Biochemist: The target is small ribosomal subunit protein bS6 from Candidatus Omnitrophota.

Target sequence: MKKYEAMFIVRPDLKEEDKNAVLKGIKDQVVKHQGTVTQDQVWAERRKLAYDLFPIGGGTRYKEGLYYLVNFDVDPLVVNTLKSAYGLNENILRYIILKIDEKKAA

Starting minibinder: NSNGSSSFIRNQIESAYNEIKAEDPGLSEAGVREKIRSYLLENLVGSGDDDEEDREQDEIAVDLLLDFIFEEMEKEQ

Modelled complex:
């Protein structure tokens, strides 16, 4: 098990229920692969982007995004599977996953 | 951490910023950002397949992340 932090930029034009479902779905992917979500937070509900985004699979151009952050523990072998699942999610505009190196926290 | 939300990404970016400025105080903000950008891209968890489209999407995400974090850091100064 290793520690990761991921940032997601989610389409900002979802109704509250649909937004909550997308965010839950992000966390559910971690749990589905025997991981543990240790923390999550919305960094920004609707932040103006430095430049317009097209969804990974194409579609509507977005000028704003919802920034969502998730901390989780998973087997490193699972991370590629998580990335694949997130890449297929049409509501996730962009995402990155960083491994947390506890060696230099400060 | 004290801002009501903790983030390892934010902390890593701030730490890297401070380290780079300490090592090279004359480096421009753009230069510091570029070094941090390279650091983040090297630390992203890859799928093991570095196809050009995935790489471009990672770079876009990192740029948007840095744009956000640097703007937040400016607000706090």
């Amino acid at each position: 098990m290793k520690k990761y932090e991921a940032m997601f930029i989610v389409r900002p034009d979802l109704k509250e229920e649909d937004k909550n479902a997308v965010l839950k779905g992000i966390k559910d992917q971690v749990v589905k692969h025997q991981g543990t979500v240790t923390q999550d937070q919305v960094w920004a509900e609707r932040r103006k982007l430095a430049y317009d985004l097209f969804p990974i699979g194409g579609g509507t151009r977005y000028k704003e995004g919802l920034y969502y952050l998730v901390n989780f523990d998973v087997d490193p072998l699972v991370v590629n599977t998580l990335k694949s699942a997130y890449g297929l999610n049409e509501n996730i505009l962009r995402y990155i996953i960083l491994k947390i190196d506890e060696k230099k926290a400060a | 951490n004290s801002n009501g939300s903790s983030s390892f990404i934010r902390n890593q970016i701030e730490s890297a910023y401070n380290e780079i400025k300490a090592e090279d105080p004359g480096l421009s903000e753009a230069g510091v950002r570029e070094k941090i950008r390279s650091y983040l891209l090297e630390n992203l968890v890859g799928s093991g397949d570095d196809d050009e489209e995935d790489r471009e999407q990672d770079e876009i995400a990192v740029d948007l992340l840095l744009d956000f974090i640097f703007e937040e850091m400016e607000k706090e100064q």

Structural biologist: Every structure and every shift in binding we discuss comes from prediction, not measurement.

Biochemist: The first round changes the binder with Q12S, L64I and D67A. What happens?

Structural biologist: It is expected to bind about as well as the start, which remains the incumbent, our best so far. I64, in the binder's fourth helix, keeps most of leucine's hydrophobic neighbors, trading target A50 for Y67. A67 gives up a salt bridge to target R47, but binder E72 forms one, perhaps compensating. Position 12 loses only a glancing contact.

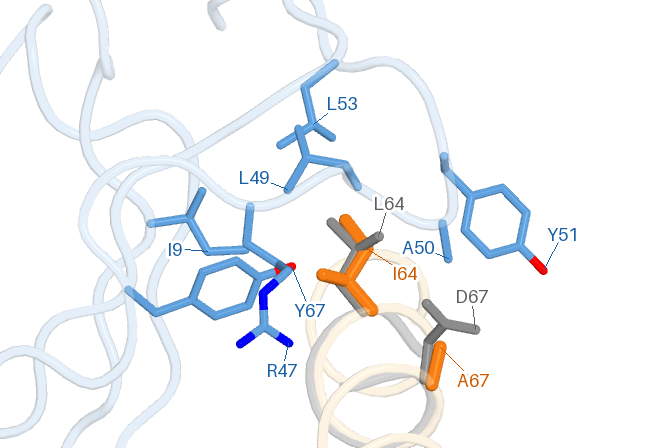
L64I and D67A near target R47, Y51 and Y67, with old side chains gray, new ones orange and target residues blue. Dashes in these pictures mark polar contacts in a single prediction; only those that persist from model to model count as bonds in the text.

Biochemist: What about S47N and G48A, in a binder loop?

Structural biologist: Predicted binding is essentially unchanged, so the incumbent stays. S47 only grazed target K83, and neither new residue settles against the target.

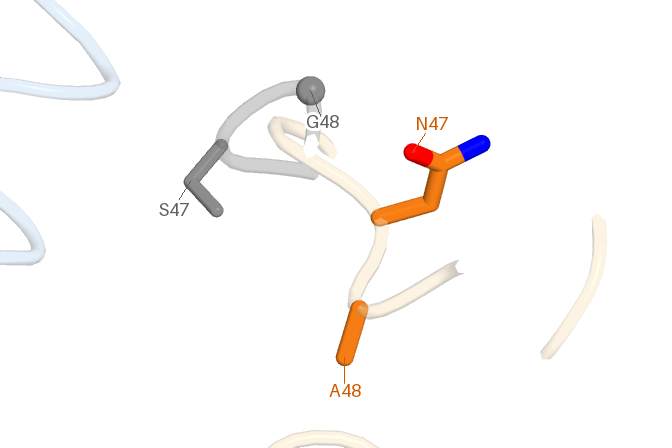
S47N and G48A, with the old binder laid onto the new pose and no target residue close enough to draw.

Biochemist: Next come Q57N and L64H, both in the fourth helix.

Structural biologist: This is expected to be a stronger binder, and it becomes the incumbent. H64 keeps leucine's contacts with target I9, L49, A50, Y51 and L53, and adds a hydrogen bond to the Y51 backbone. Histidine plausibly suits a greasy site with a backbone group to satisfy. But N57 also adds target R94 to its contact with I56, so either change could be responsible.

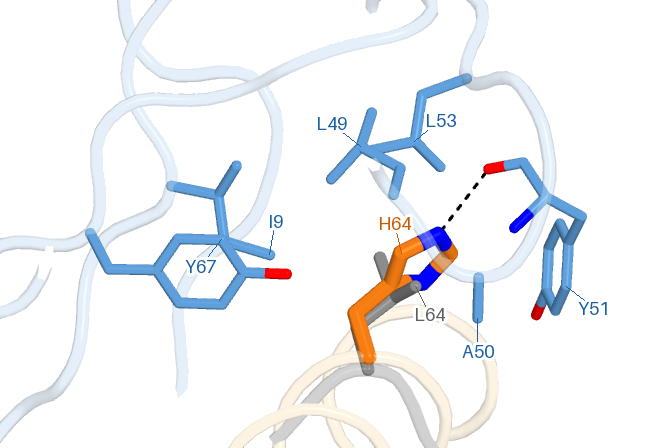
L64H among target I9, L49, A50, Y51, L53 and Y67.

Biochemist: And D67L with E71D?

Structural biologist: We expect a comparable binder, and keep the incumbent. Both salt bridges to target R47 go: leucine is uncharged, and the shorter aspartate hardly reaches. L67 still rests on target A50, while binder H64 moves its hydrogen bond to that residue's backbone. The bridges appear dispensable.

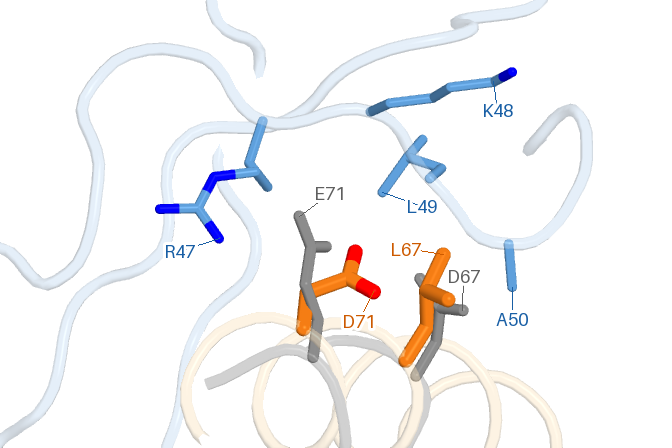
D67L and E71D beside target R47, K48, L49 and A50.

Biochemist: How do N57W, L65D and E71Q fare?

Structural biologist: A far weaker binder is expected, and we discard it. No reliable binding pose emerges, so I can only reason from the old contacts. L65 lay against target M7 and W43, a hydrophobic surface where a charge would probably be costly. The bulky W57 or the altered partner for target R47 could also contribute.

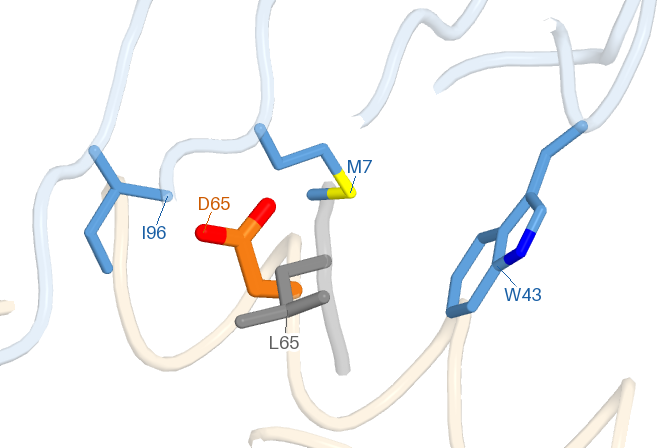
L65D with target M7, W43 and I96.

Biochemist: Suppose the incumbent takes A61L and F68T.

Structural biologist: That is expected to be a weaker binder, so neither change stays. L61 reaches beyond target R94 to Y95 and I96, while T68 keeps target W43 and R47 but loses Y67. The pose shifts, and binder N57 leaves target I56. Adding bulk at one spot and removing it at another may reseat the helix.

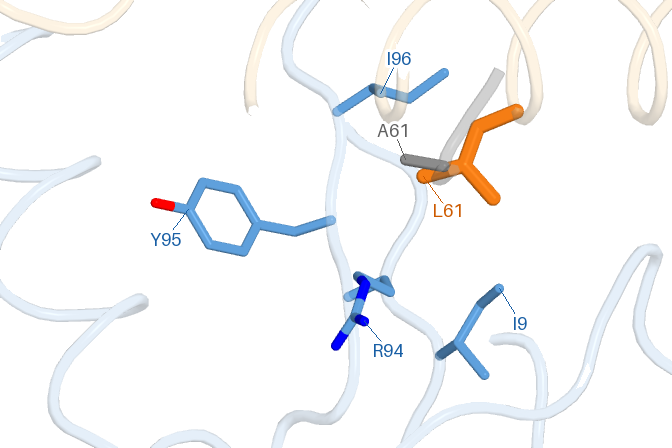
A61L near target I9, R94, Y95 and I96.

Biochemist: What do G4I and F8Y do, near the binder's N-terminus?

Structural biologist: They give a new incumbent, expected to be a stronger binder. Glycine had no lasting contact, whereas I4 lies against target W43. Y8, in the second helix, stays on target E5 and I100, trades K99 for A105, and hydrogen bonds to the D101 backbone. Both the added hydrophobic cover and the hydroxyl could help.

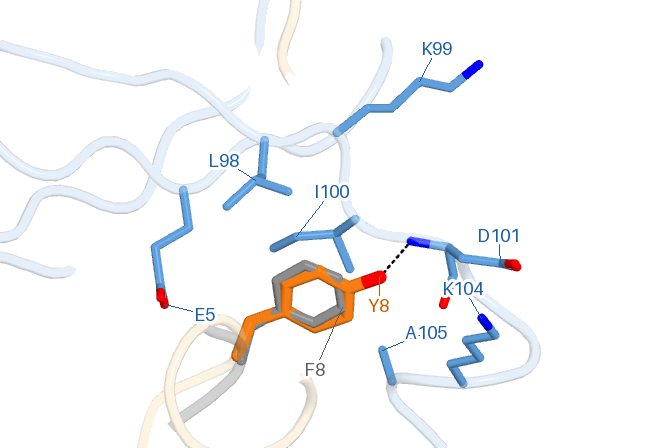
F8Y near target E5, I100, D101 and A105.

Biochemist: Now Y8E together with H64E?

Structural biologist: The expectation is a much weaker binder, and the incumbent holds. E8 loses the bond to target D101 and the packing against E5 and A105. E64 hydrogen bonds to target Y67 and the A50 and Y51 backbones, yet no longer nestles against Y51 or L53. Hydrogen bonds may not repay the cost of putting a charge among hydrophobic residues.

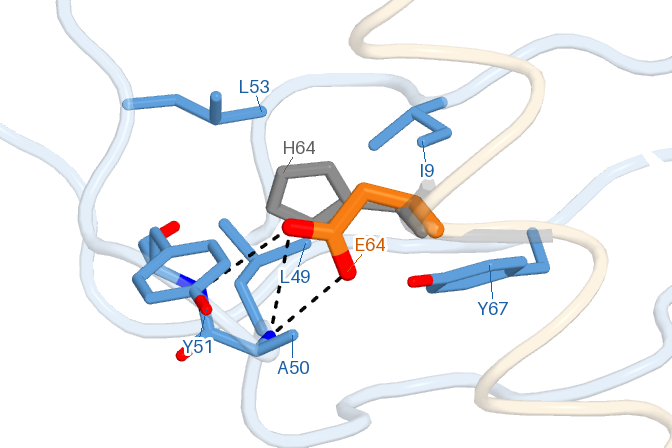
H64E among target I9, L49, A50, Y51, L53 and Y67.

Biochemist: Take N3F, N57E and D63F.

Structural biologist: Together they are expected to make a weaker binder, which we set aside. F3 gains contact with target Q41 and W43. E57 forms a salt bridge with target R94 but leaves I56, and F63 lies on target A50 and Y51 without aspartate's hydrogen bond. Binder V45, in a loop, also loses its backbone pairing with target I97, which may outweigh the gains.

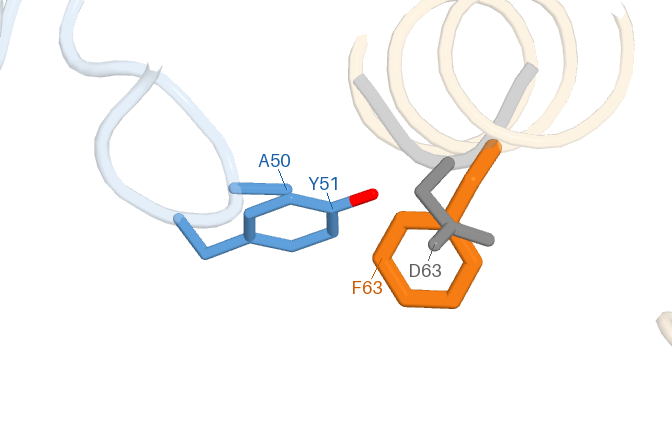
D63F beside target A50 and Y51.

Biochemist: Where do E53Q and H64G leave us?

Structural biologist: With what is expected to be a far weaker binder, so we keep the incumbent. Position 53 loses only a faint contact with target I56. Glycine, though, vacates the site lined by target I9, L49, Y51 and L53, drops the hydrogen bond, and tends to destabilize helices. It is the likelier cause.

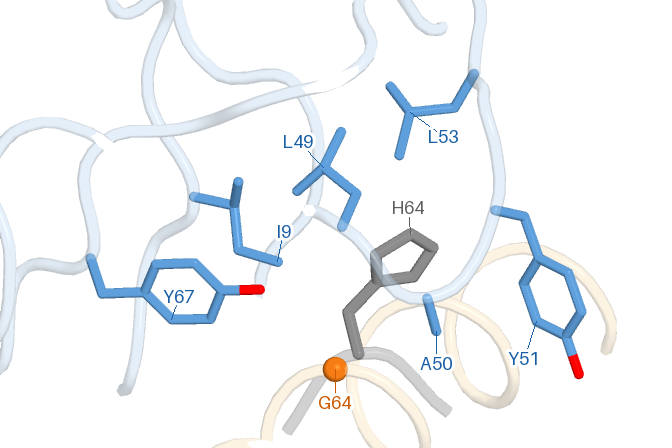
H64G with target I9, L49, A50, Y51, L53 and Y67.

Biochemist: What of S7L and L44D, both in binder loops?

Structural biologist: We expect a weaker binder and carry neither forward. L7 sits against target E5, W43 and L69, which serine merely brushed. D44 exchanges hydrophobic contact with target I96 and L98 for a salt bridge to K83. Its neighbor V45 comes unpaired from target I97, so I suspect the disturbed loop.

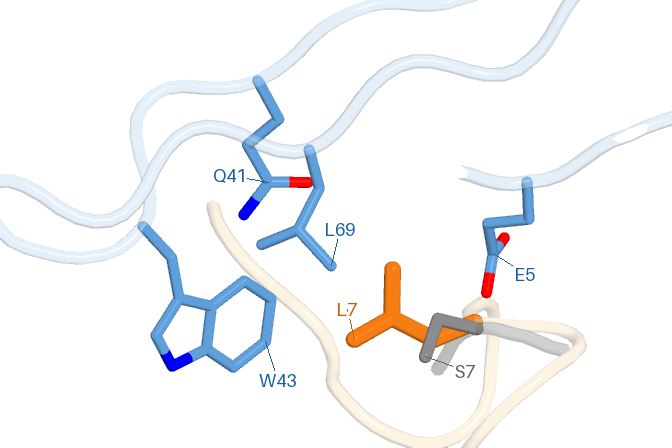
S7L near target E5, Q41, W43 and L69.

Biochemist: How about Y8D and H64L?

Structural biologist: This design is expected to be a much weaker binder and is dropped. D8 gains a hydrogen bond to target N71, but loses the one to D101 and brings its negative charge near target E5. L64 keeps the hydrophobic contacts without the bond to target Y51. Charge repulsion may compound the undoing of an earlier change.

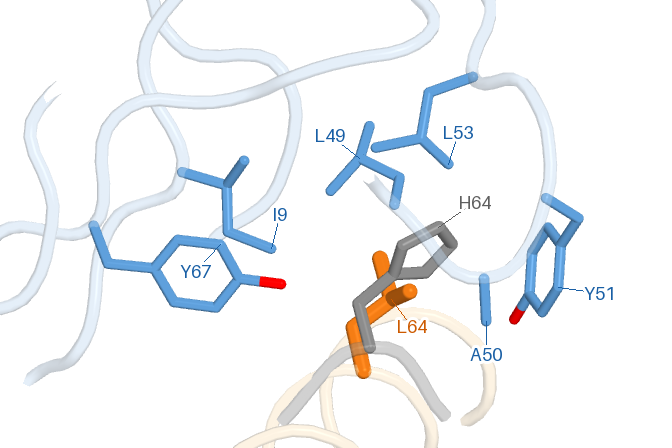
H64L among target I9, L49, A50, Y51, L53 and Y67.

Biochemist: And Y8F paired with N57S?

Structural biologist: The pair is expected to yield a weaker binder, leaving the incumbent in place. F8 still meets target E5 and I100, but loses A105 and has no hydroxyl for D101. The small S57 only skims target I56 and R94. Either loss might matter.

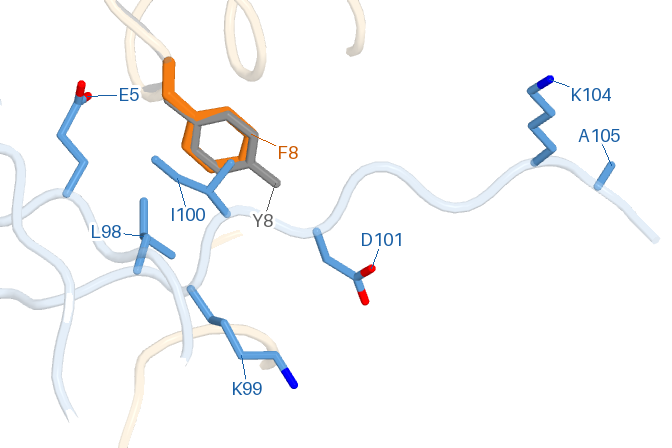
Y8F near target E5, I100, D101 and A105.

Biochemist: What follows from A61R and F68K?

Structural biologist: A far weaker binder is expected, with no dependable pose, so we reject it. A61 sat against target R94, and F68 against target W43, A44, R47 and Y67. Each change would put a long, positive side chain near a target arginine, so repulsion, crowding and lost aromatic packing are all plausible.

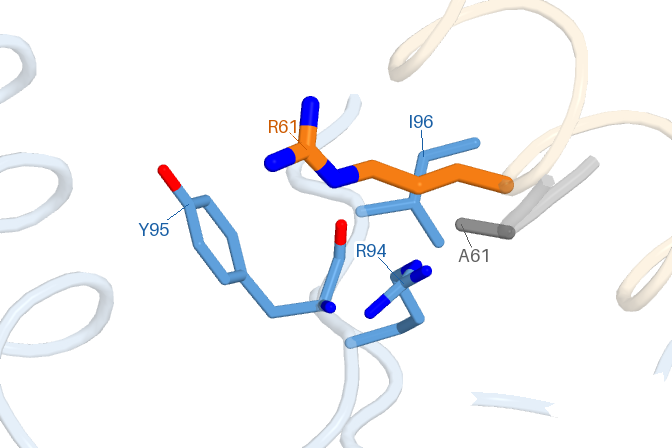
A61R with target R94, Y95 and I96.

Biochemist: Consider N57M and H64F.

Structural biologist: That is expected to be a much weaker binder, so the incumbent stands. M57 keeps target I56 and R94. F64 keeps histidine's neighbors and adds target Y67, but cannot hydrogen bond to the Y51 backbone. Binder D63 also loses target Y51, and binder A61 loses target R94. The larger, nonpolar ring may fit less well, though methionine could share the blame.

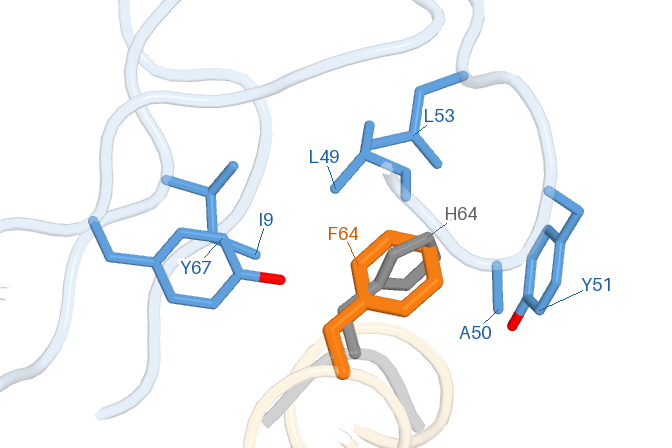
H64F among target I9, L49, A50, Y51, L53 and Y67.

Biochemist: What happens with V45F, E59A and L65V?

Structural biologist: An equally good binder is expected, roughly, and the incumbent stays. F45 trades target Y4 for N80 while preserving the backbone pairing with I97. V65 keeps target M7 and swaps W43 for I96, and position 59 remains peripheral. Positions 45 and 65 seem to allow some hydrophobic variety.

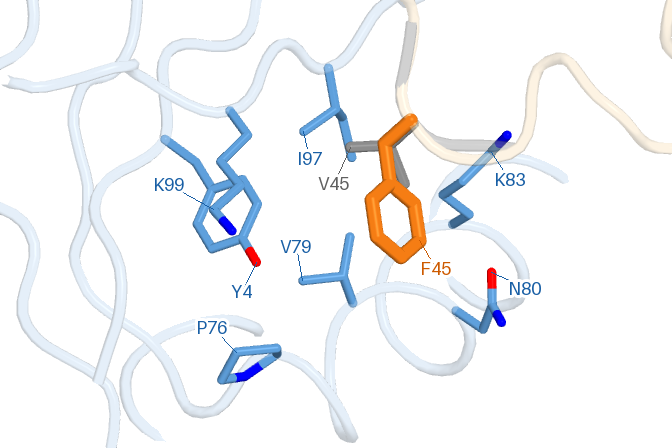
V45F near target Y4, V79, N80, K83 and I97.

Biochemist: Then S2P, I9F and E53Q?

Structural biologist: This one is expected to be a stronger binder and takes over as incumbent. F9, in the binder's second helix, keeps target E5 and L98, leaves W43, and spreads onto A6, M7, L69 and I96. Neither P2 nor Q53 holds a lasting contact. Fuller coverage of the target's sheet is the likeliest explanation, although F9 is not tested alone.

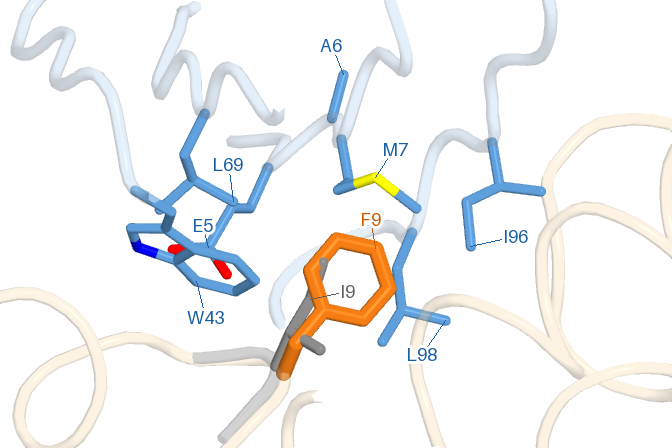
I9F against target E5, A6, M7, L69, I96 and L98.

Biochemist: How does the design respond to Y8I and D67F?

Structural biologist: We expect neither a stronger nor a weaker binder, so the incumbent remains. I8 holds target E5 and I100 without the bond to D101, suggesting that tyrosine is not essential. F67 replaces the salt bridge to target R47 with contact to L49, and keeps A50. Binder H64 again switches its hydrogen bond from target Y51 to A50.

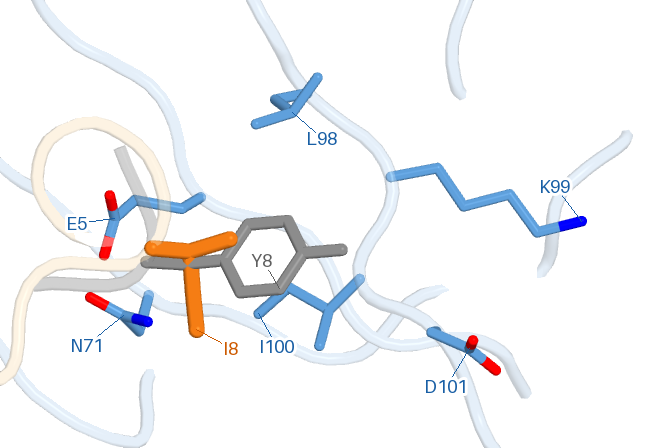
Y8I near target E5, L98, I100 and D101.

Biochemist: And N3S, H64Y and E71Q?

Structural biologist: They are expected to produce a weaker binder and are not kept. S3 loses a backbone hydrogen bond to target Q41, and Q71 turns the salt bridge with target R47 into a hydrogen bond. Y64 still bonds to the target's Y51 backbone, but trades I9 for Y67, while binder I60, A61 and F68 each lose contact with a target neighbor. Tyrosine may be too large here.

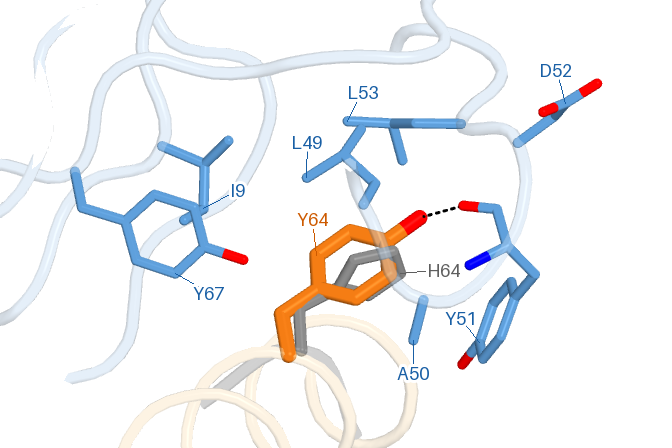
H64Y among target I9, L49, A50, Y51, L53 and Y67.

Biochemist: Which design is best overall?

Structural biologist: The one carrying S2P, G4I, F8Y, I9F, E53Q, Q57N and L64H. It is expected to be a far stronger binder than the start, and its interface is predicted with confidence.

Final sequence: NPNISSSYFRNQIESAYNEIKAEDPGLSEAGVREKIRSYLLENLVGSGDDDEQDRENDEIAVDHLLDFIFEEMEKEQ

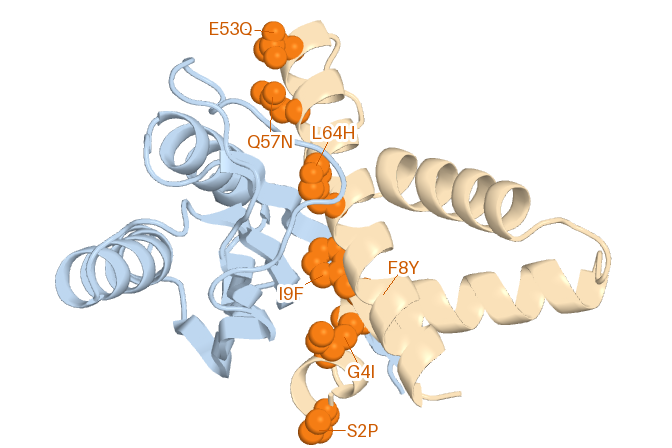
The whole final complex, with the target pale blue, the binder pale orange and side chains that differ from the start as orange spheres.

Biochemist: So what does this target want from a binder?

Structural biologist: The predictions favor hydrophobic cover across its sheet, anchored by hydrogen bonds to its backbone. These are inferences, since the changes all come in groups.

Near the binder's N-terminus, they favor isoleucine at 4 against target W43, phenylalanine at 9 across target M7, L69, I96 and L98, and tyrosine or isoleucine at 8 by target E5 and I100. In the loop, they favor hydrophobic residues at 44 and 45, with the backbone of 45 paired to target I97.

Along the fourth helix, the clearest preference is histidine at 64, which both fills the site between target I9, L49 and L53 and bonds to the nearby backbone. Around it, the best design has asparagine at 57, a small alanine at 61, a hydrophobic residue at 65, and phenylalanine at 68 against target W43 and Y67. Binder positions 47, 48 and 59 look permissive, and the salt bridges from 67 and 71 to target R47 look replaceable.

The predictions disfavor acids at binder positions 8, 44, 64 and 65, positive charges at 61 and 68, and glycine or larger rings at 64. A new salt bridge seems a poor trade when it costs hydrophobic contact or backbone pairing.